# Side-chain requirements at an antibody interface with ribosomal protein uL23

The surface covered by the starting antibody Fv on its target, large ribosomal subunit protein uL23, comprised an N-terminal strand and loop, a helix rich in charged residues, and a partly aromatic stretch near the C-terminus.

Target sequence: MNILIKPIITEKATKDAEDNNIFGFVVNPKANKVEIKKAVEATYGVSVEKVRTMNVRPNRRTRHTKTGTQTGKTNAYKKAIVQVAEGDTIDFYSNI

Starting Fv: VH: EVQLVQSGAEVKKPGESLKISCKGSGYISPNSSDGWVRQMPGKGLEWMGIIWMQFDITRYSPSFQGQVTISADKSITTAYLQWSSLKASDTAMYYCARSPFRARIKIQYWGQGTLVTVSS VL: DIVMTQTPLSSPVTLGQPASISCRSSQSLQSKRGNNLLSWLQQRPGQPPRLLIYKASNRLSGVPDRFSGSGAGTDFTLKISRVEAEDVGVYYCMQTYTLHKTFGGGTKVEIK

A model of the two together, with the target as the first chain:
């Protein structure tokens, strides 16, 4: 199961990353906090202190996509907010 | 050596479409971000927008939202800047610029520029 | 948007003398972690922009040590300790605090 789908990149997320070492991800809706923590640590080589999750619906004008986005009680996607340990940071590449 | 190579100069008429490119040569991280910068003749620099091609995530500066389309083909590490209908006011030099995703503040690599001239 | 104000617009200097360029932002560029997210770019005549300094004071590898950046919060300075002929061009400050960057209006450095 693919746990981490994509990073969340917004002005707020950028500020959180720079100020607080907090990183957002769109995650598999079936993923739990333990799985998300492990996936982030394995993917980025960092220590994760805290994971929060929330279910997010698209805007009121819900679109049918190949991803299965729906209205009502079905989850459109799951969002994870990941606090990374001080001294670590999420970096896609080292300085090599 | 990391290099960004842009497509050649263009001479166009108002109302025509255009798509210019910026290809990374050498090793370029697929997780890097690519920005576009406009410089009108004799003027300063303006940030237009940015794409993370690995994730197909695009963000535009407010004054350029709806005015251009930024896209990419990650299989060839190429970013694009596109107009559906050029105006004479689009006459400018266009630069692409790259920074690593995490180091979005260290915009180290710059293309040579693409001059776009739009005139009757 | 964060407005960046550069002064002077033009800085004619005698070869070998210092030059100083000021940049002021409409809001603080200092993060909670203490980083001042301001860059300095050089654009020589007919060339693309070139990064000189990031995070207010970090000189990019290969940039001569006669270039130095300082400042914090809303007020920043680029100094050239001894201007060389190759330093002619336009210098821009650029805030990197937000995703979409904004630039100062530029300062033309020229030899008089």

Nothing was measured in the laboratory; structures and outcomes alike were computed. Binder residues carry the prefix H: (heavy) or L: (light), target residues carry none, and numbering is sequential along each chain. Each candidate was made from, and compared with, the best design so far, termed the reference.

## The third loops of both chains

With L:L99T, binding would probably have been severely compromised. In CDR-L3, L:Leu99 had rested against Ile9, Thr10, Glu11 and Thr14, and its backbone had hydrogen-bonded to Glu11. The candidate could not be placed reliably, perhaps because the shorter, more polar threonine covered this patch poorly.

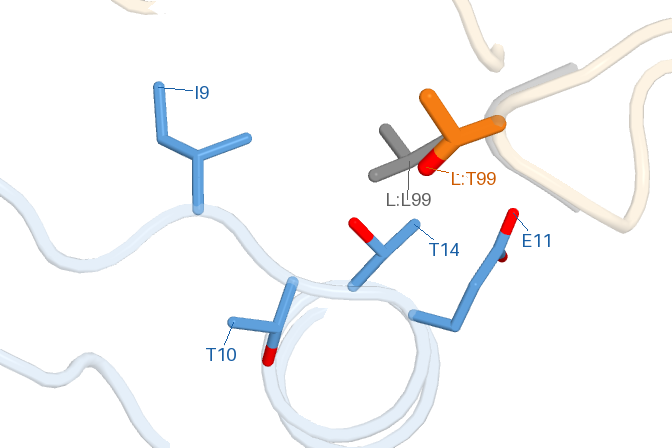
L:L99T laid onto the earlier pose beside Ile9, Thr10, Glu11 and Thr14, with the old side chain gray, the new one orange and target residues blue. Here and below, any dashes link polar atoms that lie close in one sampled model; some don't hold up in repeat predictions, and the text doesn't count them.

The binder was next changed by H:F101V, and a large predicted enhancement followed. In CDR-H3, phenylalanine had contacted Ile9 and Phe92, whereas valine met Tyr44 and Phe92 in a shifted pose. Contacts with Thr14 were lost, but H:Trp47 reached Ile96, and hydrogen bonds formed from H:Ser33 to Asn95 and from H:Trp52 to the Phe92 backbone. The gain may have come from this closer engagement of the target's tail. The candidate became the reference.

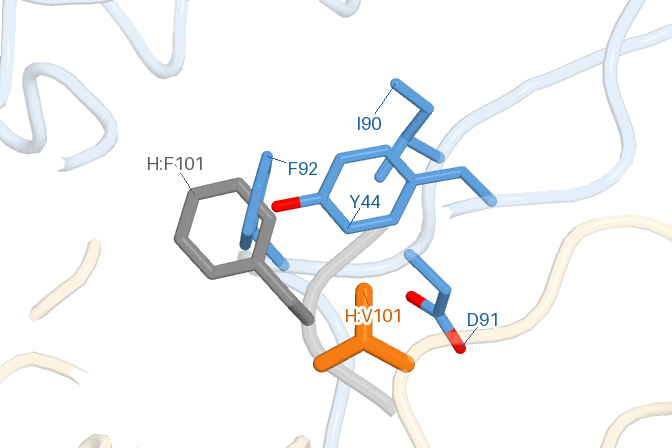
H:F101V with Tyr44, Ile90, Asp91 and Phe92, the old binder laid onto the new pose.

Binding was examined for L:H100R, and the computed result was a heavy loss. Histidine had only grazed Glu11, while arginine bonded to it through the binder's backbone, without pairing charges. The pose moved and H:Val101 left Phe92, although these changes did not clearly explain so large a penalty.

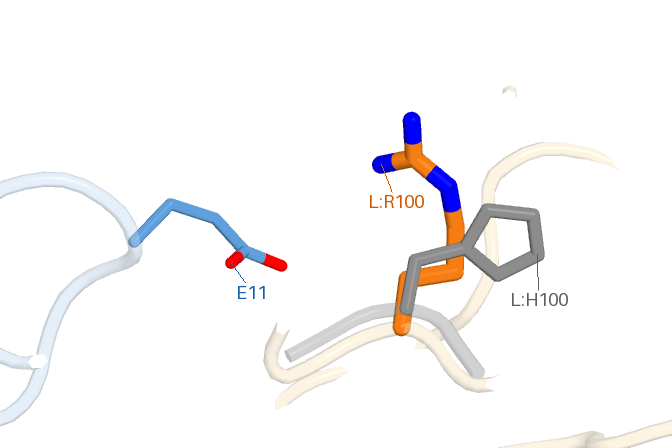
L:H100R with Glu11, the old binder laid onto the new pose.

Built from the same reference, L:L99F was predicted to be much the weaker binder. Leucine now lay against Ile9, Thr10, Glu11 and Tyr93, and phenylalanine gave no dependable complex. Hydrophobicity alone therefore seemed insufficient, with the rigid ring possibly too bulky for the site.

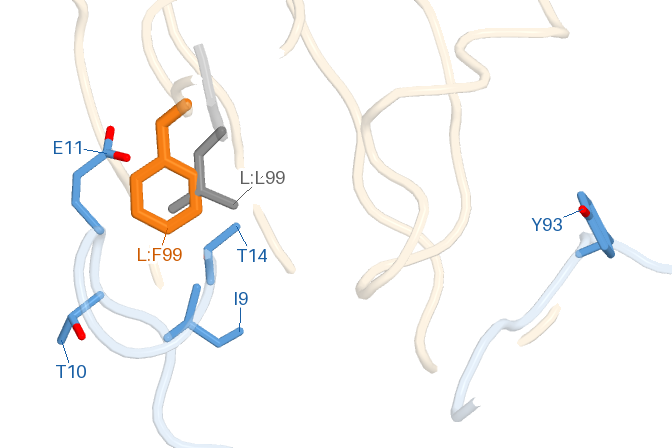
L:L99F with Ile9, Thr10, Glu11, Thr14 and Tyr93.

## Loops around the target's helix and tail

As for H:M53I, modelled binding suffered greatly. Neither residue at this CDR-H2 position kept contact with the target, yet the pose shifted, separating H:Ser33 and H:Ser99 from Asn95. A β-branched side chain next to H:Trp52 may have acted indirectly by reshaping the loop.

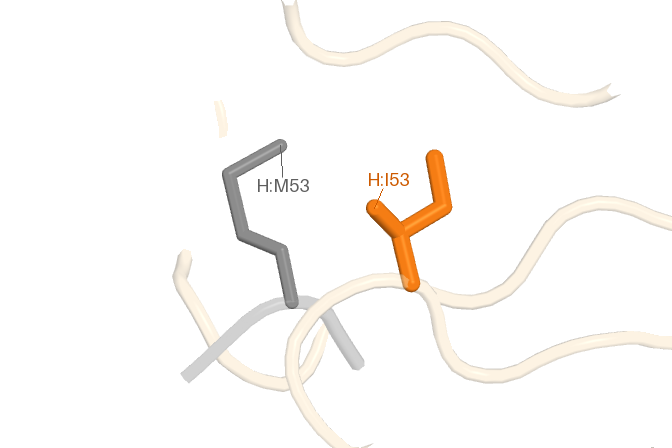
H:M53I, with no target residue near enough to draw.

With L:R33L in place, the binder was expected to bind far worse. In CDR-L1, arginine had hydrogen-bonded to the backbone of Ala17 and Glu18 and touched Asp19 and Asn21. A leucine side chain cannot donate such bonds, but the candidate had no trustworthy pose, so the cause remained uncertain.

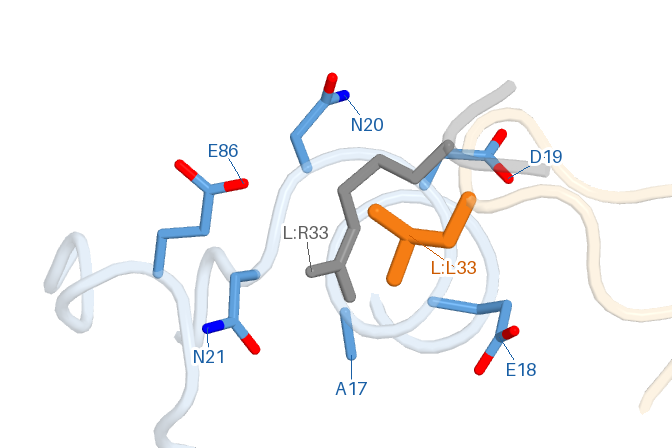
L:R33L with Ala17 through Asn21 and Glu86.

Under L:K101L, predicted binding was severely compromised. The CDR-L3 lysine had donated a hydrogen bond to the Tyr93 backbone, whereas leucine made no lasting contact. As the pose moved, heavy-chain contacts with Phe92, Asn95 and Ile96 also disappeared, suggesting that the lysine helped to position the tail for both chains.

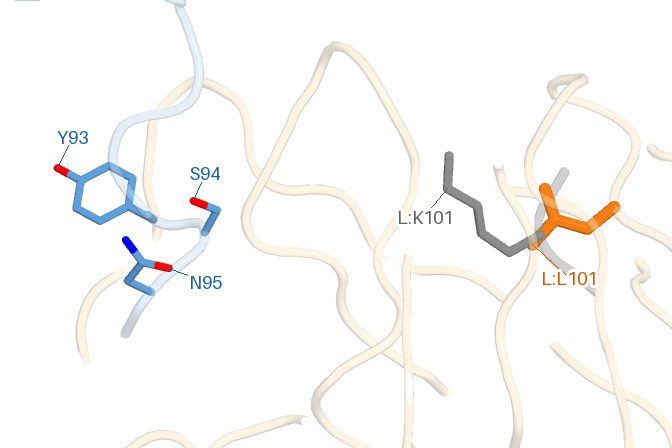
L:K101L with Tyr93, Ser94 and Asn95.

## CDR-H3 and its light-chain partners

The replacement H:I107E was introduced, and what followed was a predicted enhancement. Neither isoleucine nor glutamate contacted the target steadily, but neighbouring H:Lys106 gained a hydrogen bond to Ser94, and L:Phe103 met Ile96. Glutamate may have favored a CDR-H3 conformation suited to the tail. It was carried forward.

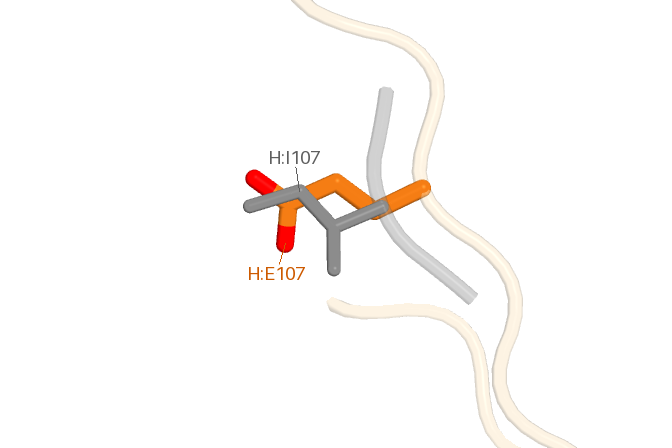
H:I107E, with no target residue within drawing range.

When H:A103W+L:R33N was examined, the computed result was approximate parity with the reference. Tryptophan covered Thr43, Tyr44 and Gly45, where alanine had only brushed Tyr44 and Thr89. Asparagine kept the bonds to the Glu18 and Asp19 backbone but lost Ala17 and Asn21. The replacements could have been individually neutral or mutually offsetting, and neither was retained.

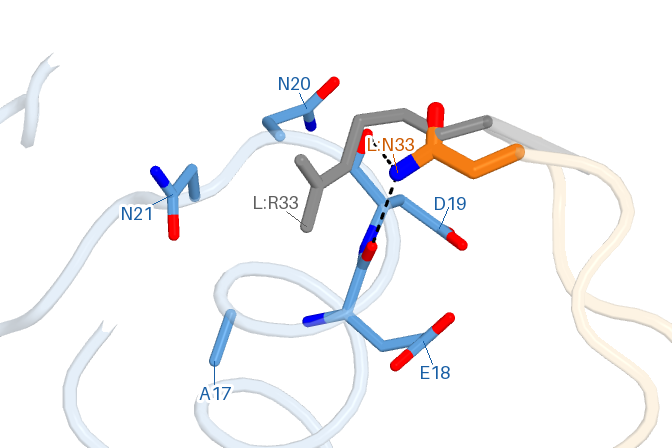
L:R33N with Ala17 through Asn21.

The H:R102P candidate, derived from the reference, was modelled as the weaker binder. Although H:Arg102 had touched Ile90 and Asp91 in the starting design, it no longer had a stable partner, and proline found none. The contacts did not explain the loss; proline may have constrained the loop unfavorably.

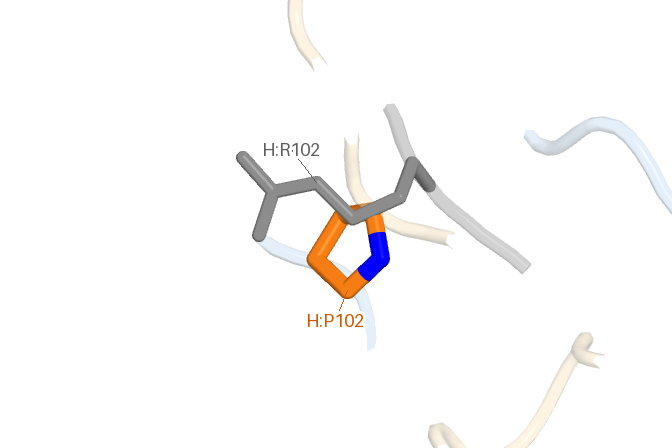
H:R102P, with no target residue close enough to show.

In the case of H:V101Y+L:T96S, predicted binding was essentially unaffected. Valine had contacted Tyr44 and Phe92, while tyrosine lay against Tyr44, Ile90 and Asp91 and bonded to the backbone of Tyr44 and Thr89. Serine preserved threonine's contact with Ser94. An aromatic residue was thus tolerated at heavy position 101 in this pairing, arguing against a simple size limit. The reference stood.

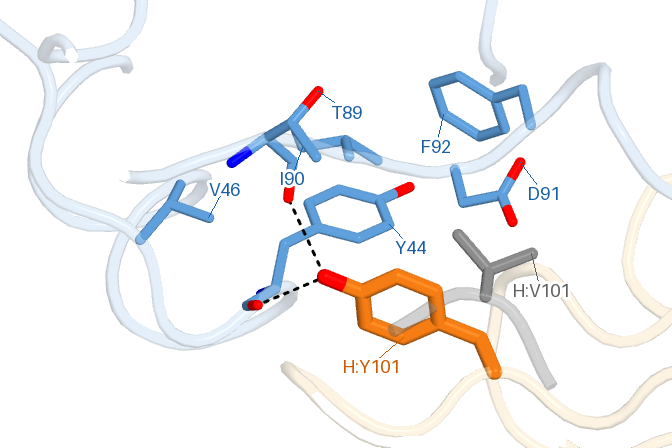
H:V101Y with Tyr44, Val46 and Thr89 through Phe92.

## The target's N-terminal strand and helix

With L:S31F+L:N35R in place, much poorer binding was expected. Phenylalanine touched Lys15 and Glu18 but gave up serine's hydrogen bond to the Glu18 backbone. Arginine bonded to that backbone and formed a salt bridge with Glu18, which asparagine had scarcely reached. Meanwhile, L:Arg33 lost its bonds to Ala17 and Glu18. The larger residues may have crowded CDR-L1, though neither could be blamed separately.

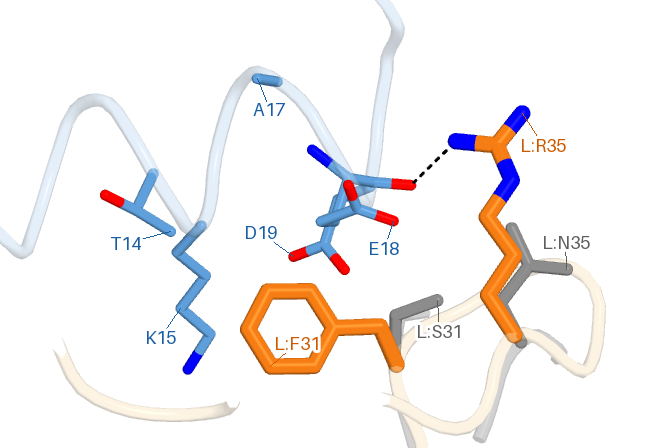
L:S31F+L:N35R with Thr14, Lys15, Ala17, Glu18 and Asp19.

Given H:F55Y+L:H100R, binding would be expected to improve. Tyrosine retained the CDR-H2 ring's contacts with Lys6 and Pro7 and added a hydrogen bond to Tyr44. Arginine replaced histidine's marginal contact with Glu11 by a backbone hydrogen bond and a salt bridge. H:Pro30 and H:Asn31 also gained contacts, while H:Val101 left Phe92. Since L:H100R alone had fared badly on an earlier reference, its effect may have depended on context, and credit could not be divided. The pair entered the reference.

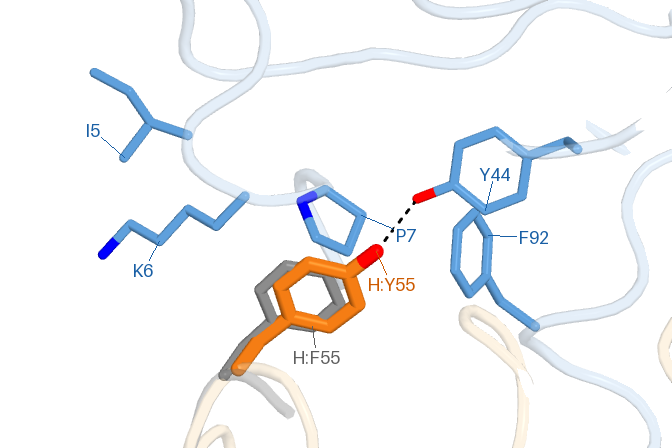
H:F55Y with Ile5, Lys6, Pro7, Tyr44 and Phe92.

The binder was then altered by L:L99N, and a large computed impairment followed. Asparagine kept the backbone bond to Glu11 and added a hydrogen bond to Thr14, but abandoned Ile9, Thr10 and Tyr93. The new polar contact apparently could not make up for leucine's nonpolar coverage.

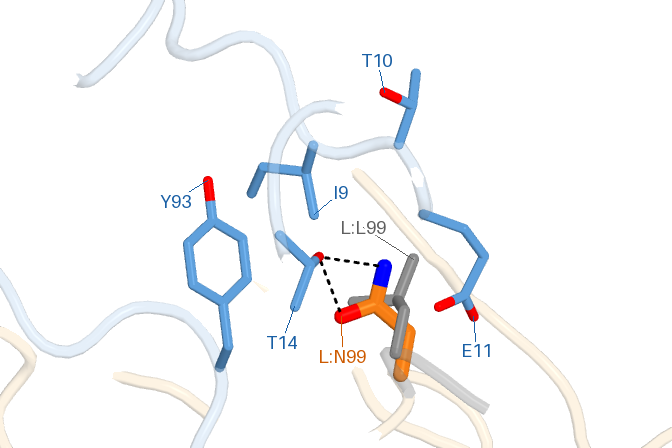
L:L99N with Ile9, Thr10, Glu11, Thr14 and Tyr93.

## The first loops of both chains

Examined again on the current reference, L:R33L gave approximate parity in predicted binding. Leucine lay along Glu18, Asp19 and Asn20 without arginine's bonds to the Ala17 and Glu18 backbone. The contrast with its earlier result suggested that the intervening replacements had made these bonds dispensable. Arginine nevertheless stayed.

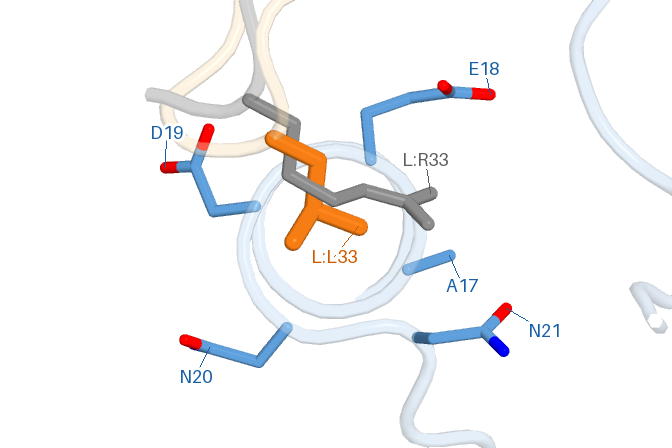
L:R33L with Ala17 through Asn21.

Made from the reference, H:S33A was modelled as neither clearly stronger nor weaker, and was not adopted. Serine had hydrogen-bonded to Asn95, which alanine only skimmed. This bond had appeared or vanished alongside several large effects, but it seemed to contribute little by itself here.

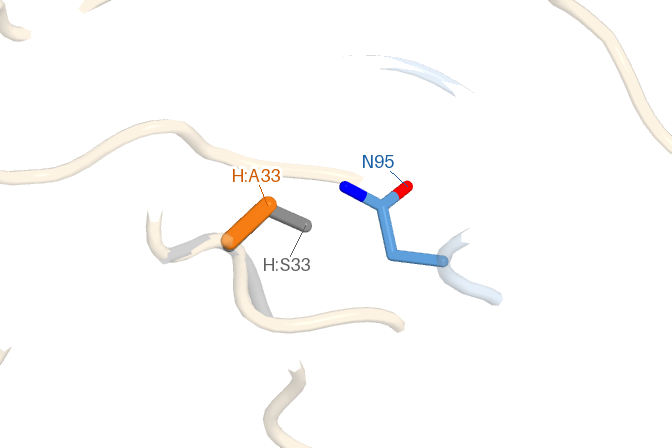
H:S33A with Asn95.

Regarding L:N35H+L:L37N, predicted binding suffered. Histidine maintained asparagine's hydrogen bond to Glu18, and L:Asn37 added one where leucine had offered only nonpolar contact. L:Lys55 also gained a salt bridge to Glu18, while H:Ser99 lost its backbone bond to Asn95. The added polar contacts may not have repaid the cost of displacing water.

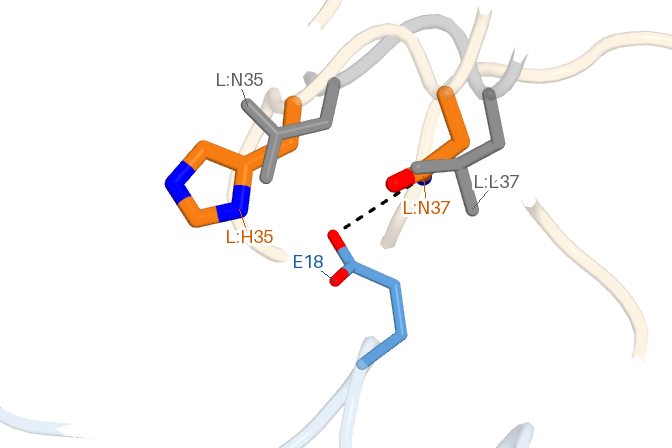
L:N35H+L:L37N with Glu18.

## The interface as a whole

The best design combined H:F55Y+H:F101V+H:I107E+L:H100R. It had a confidently modelled interface and was predicted to bind far better than the starting Fv.

Final sequence: VH: EVQLVQSGAEVKKPGESLKISCKGSGYISPNSSDGWVRQMPGKGLEWMGIIWMQYDITRYSPSFQGQVTISADKSITTAYLQWSSLKASDTAMYYCARSPVRARIKEQYWGQGTLVTVSS VL: DIVMTQTPLSSPVTLGQPASISCRSSQSLQSKRGNNLLSWLQQRPGQPPRLLIYKASNRLSGVPDRFSGSGAGTDFTLKISRVEAEDVGVYYCMQTYTLRKTFGGGTKVEIK

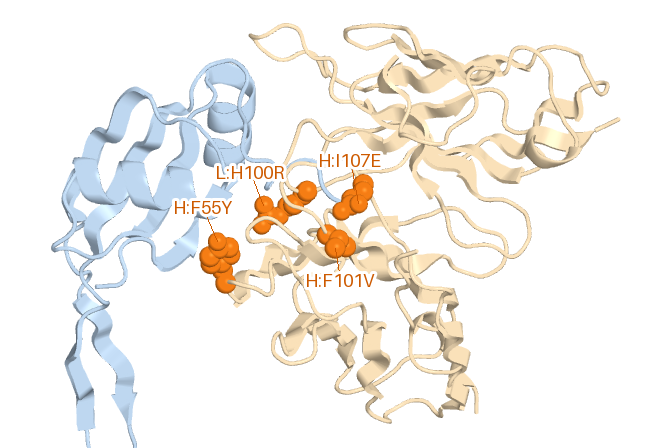
The final complex, with the target pale blue, the binder pale orange and side chains that differ from the start as orange spheres.

The predictions favored a binder that held the target's N-terminal segment and C-terminal tail together. Leucine at light position 99 spanned Ile9 and Tyr93 and outperformed both polar and aromatic alternatives, while L:Lys101 supplied a donor to the Tyr93 backbone. In the final model, H:Trp52 covered Ile9 and Phe92, and hydrophobic framework residues, including H:Trp47 and H:Trp110, surrounded Ile96. CDR-H3 did better with H:Val101 than phenylalanine and with H:Glu107 than isoleucine, probably through effects on pose or loop shape. H:Tyr55 and L:Arg100 were favored as a pair, offering a hydroxyl to Tyr44 and a positive charge to Glu11.

Around Glu18, the predictions preferred the original L:Ser31, L:Asn35 and L:Leu37 to the bulkier or more polar pairs tried, whereas L:Arg33 and H:Ser33 each tolerated a nonpolar replacement in the final background. They disfavored isoleucine in place of H:Met53 and proline in place of H:Arg102, even without direct target contact, and did not reliably reward extra hydrogen bonds or salt bridges gained at the expense of existing contacts.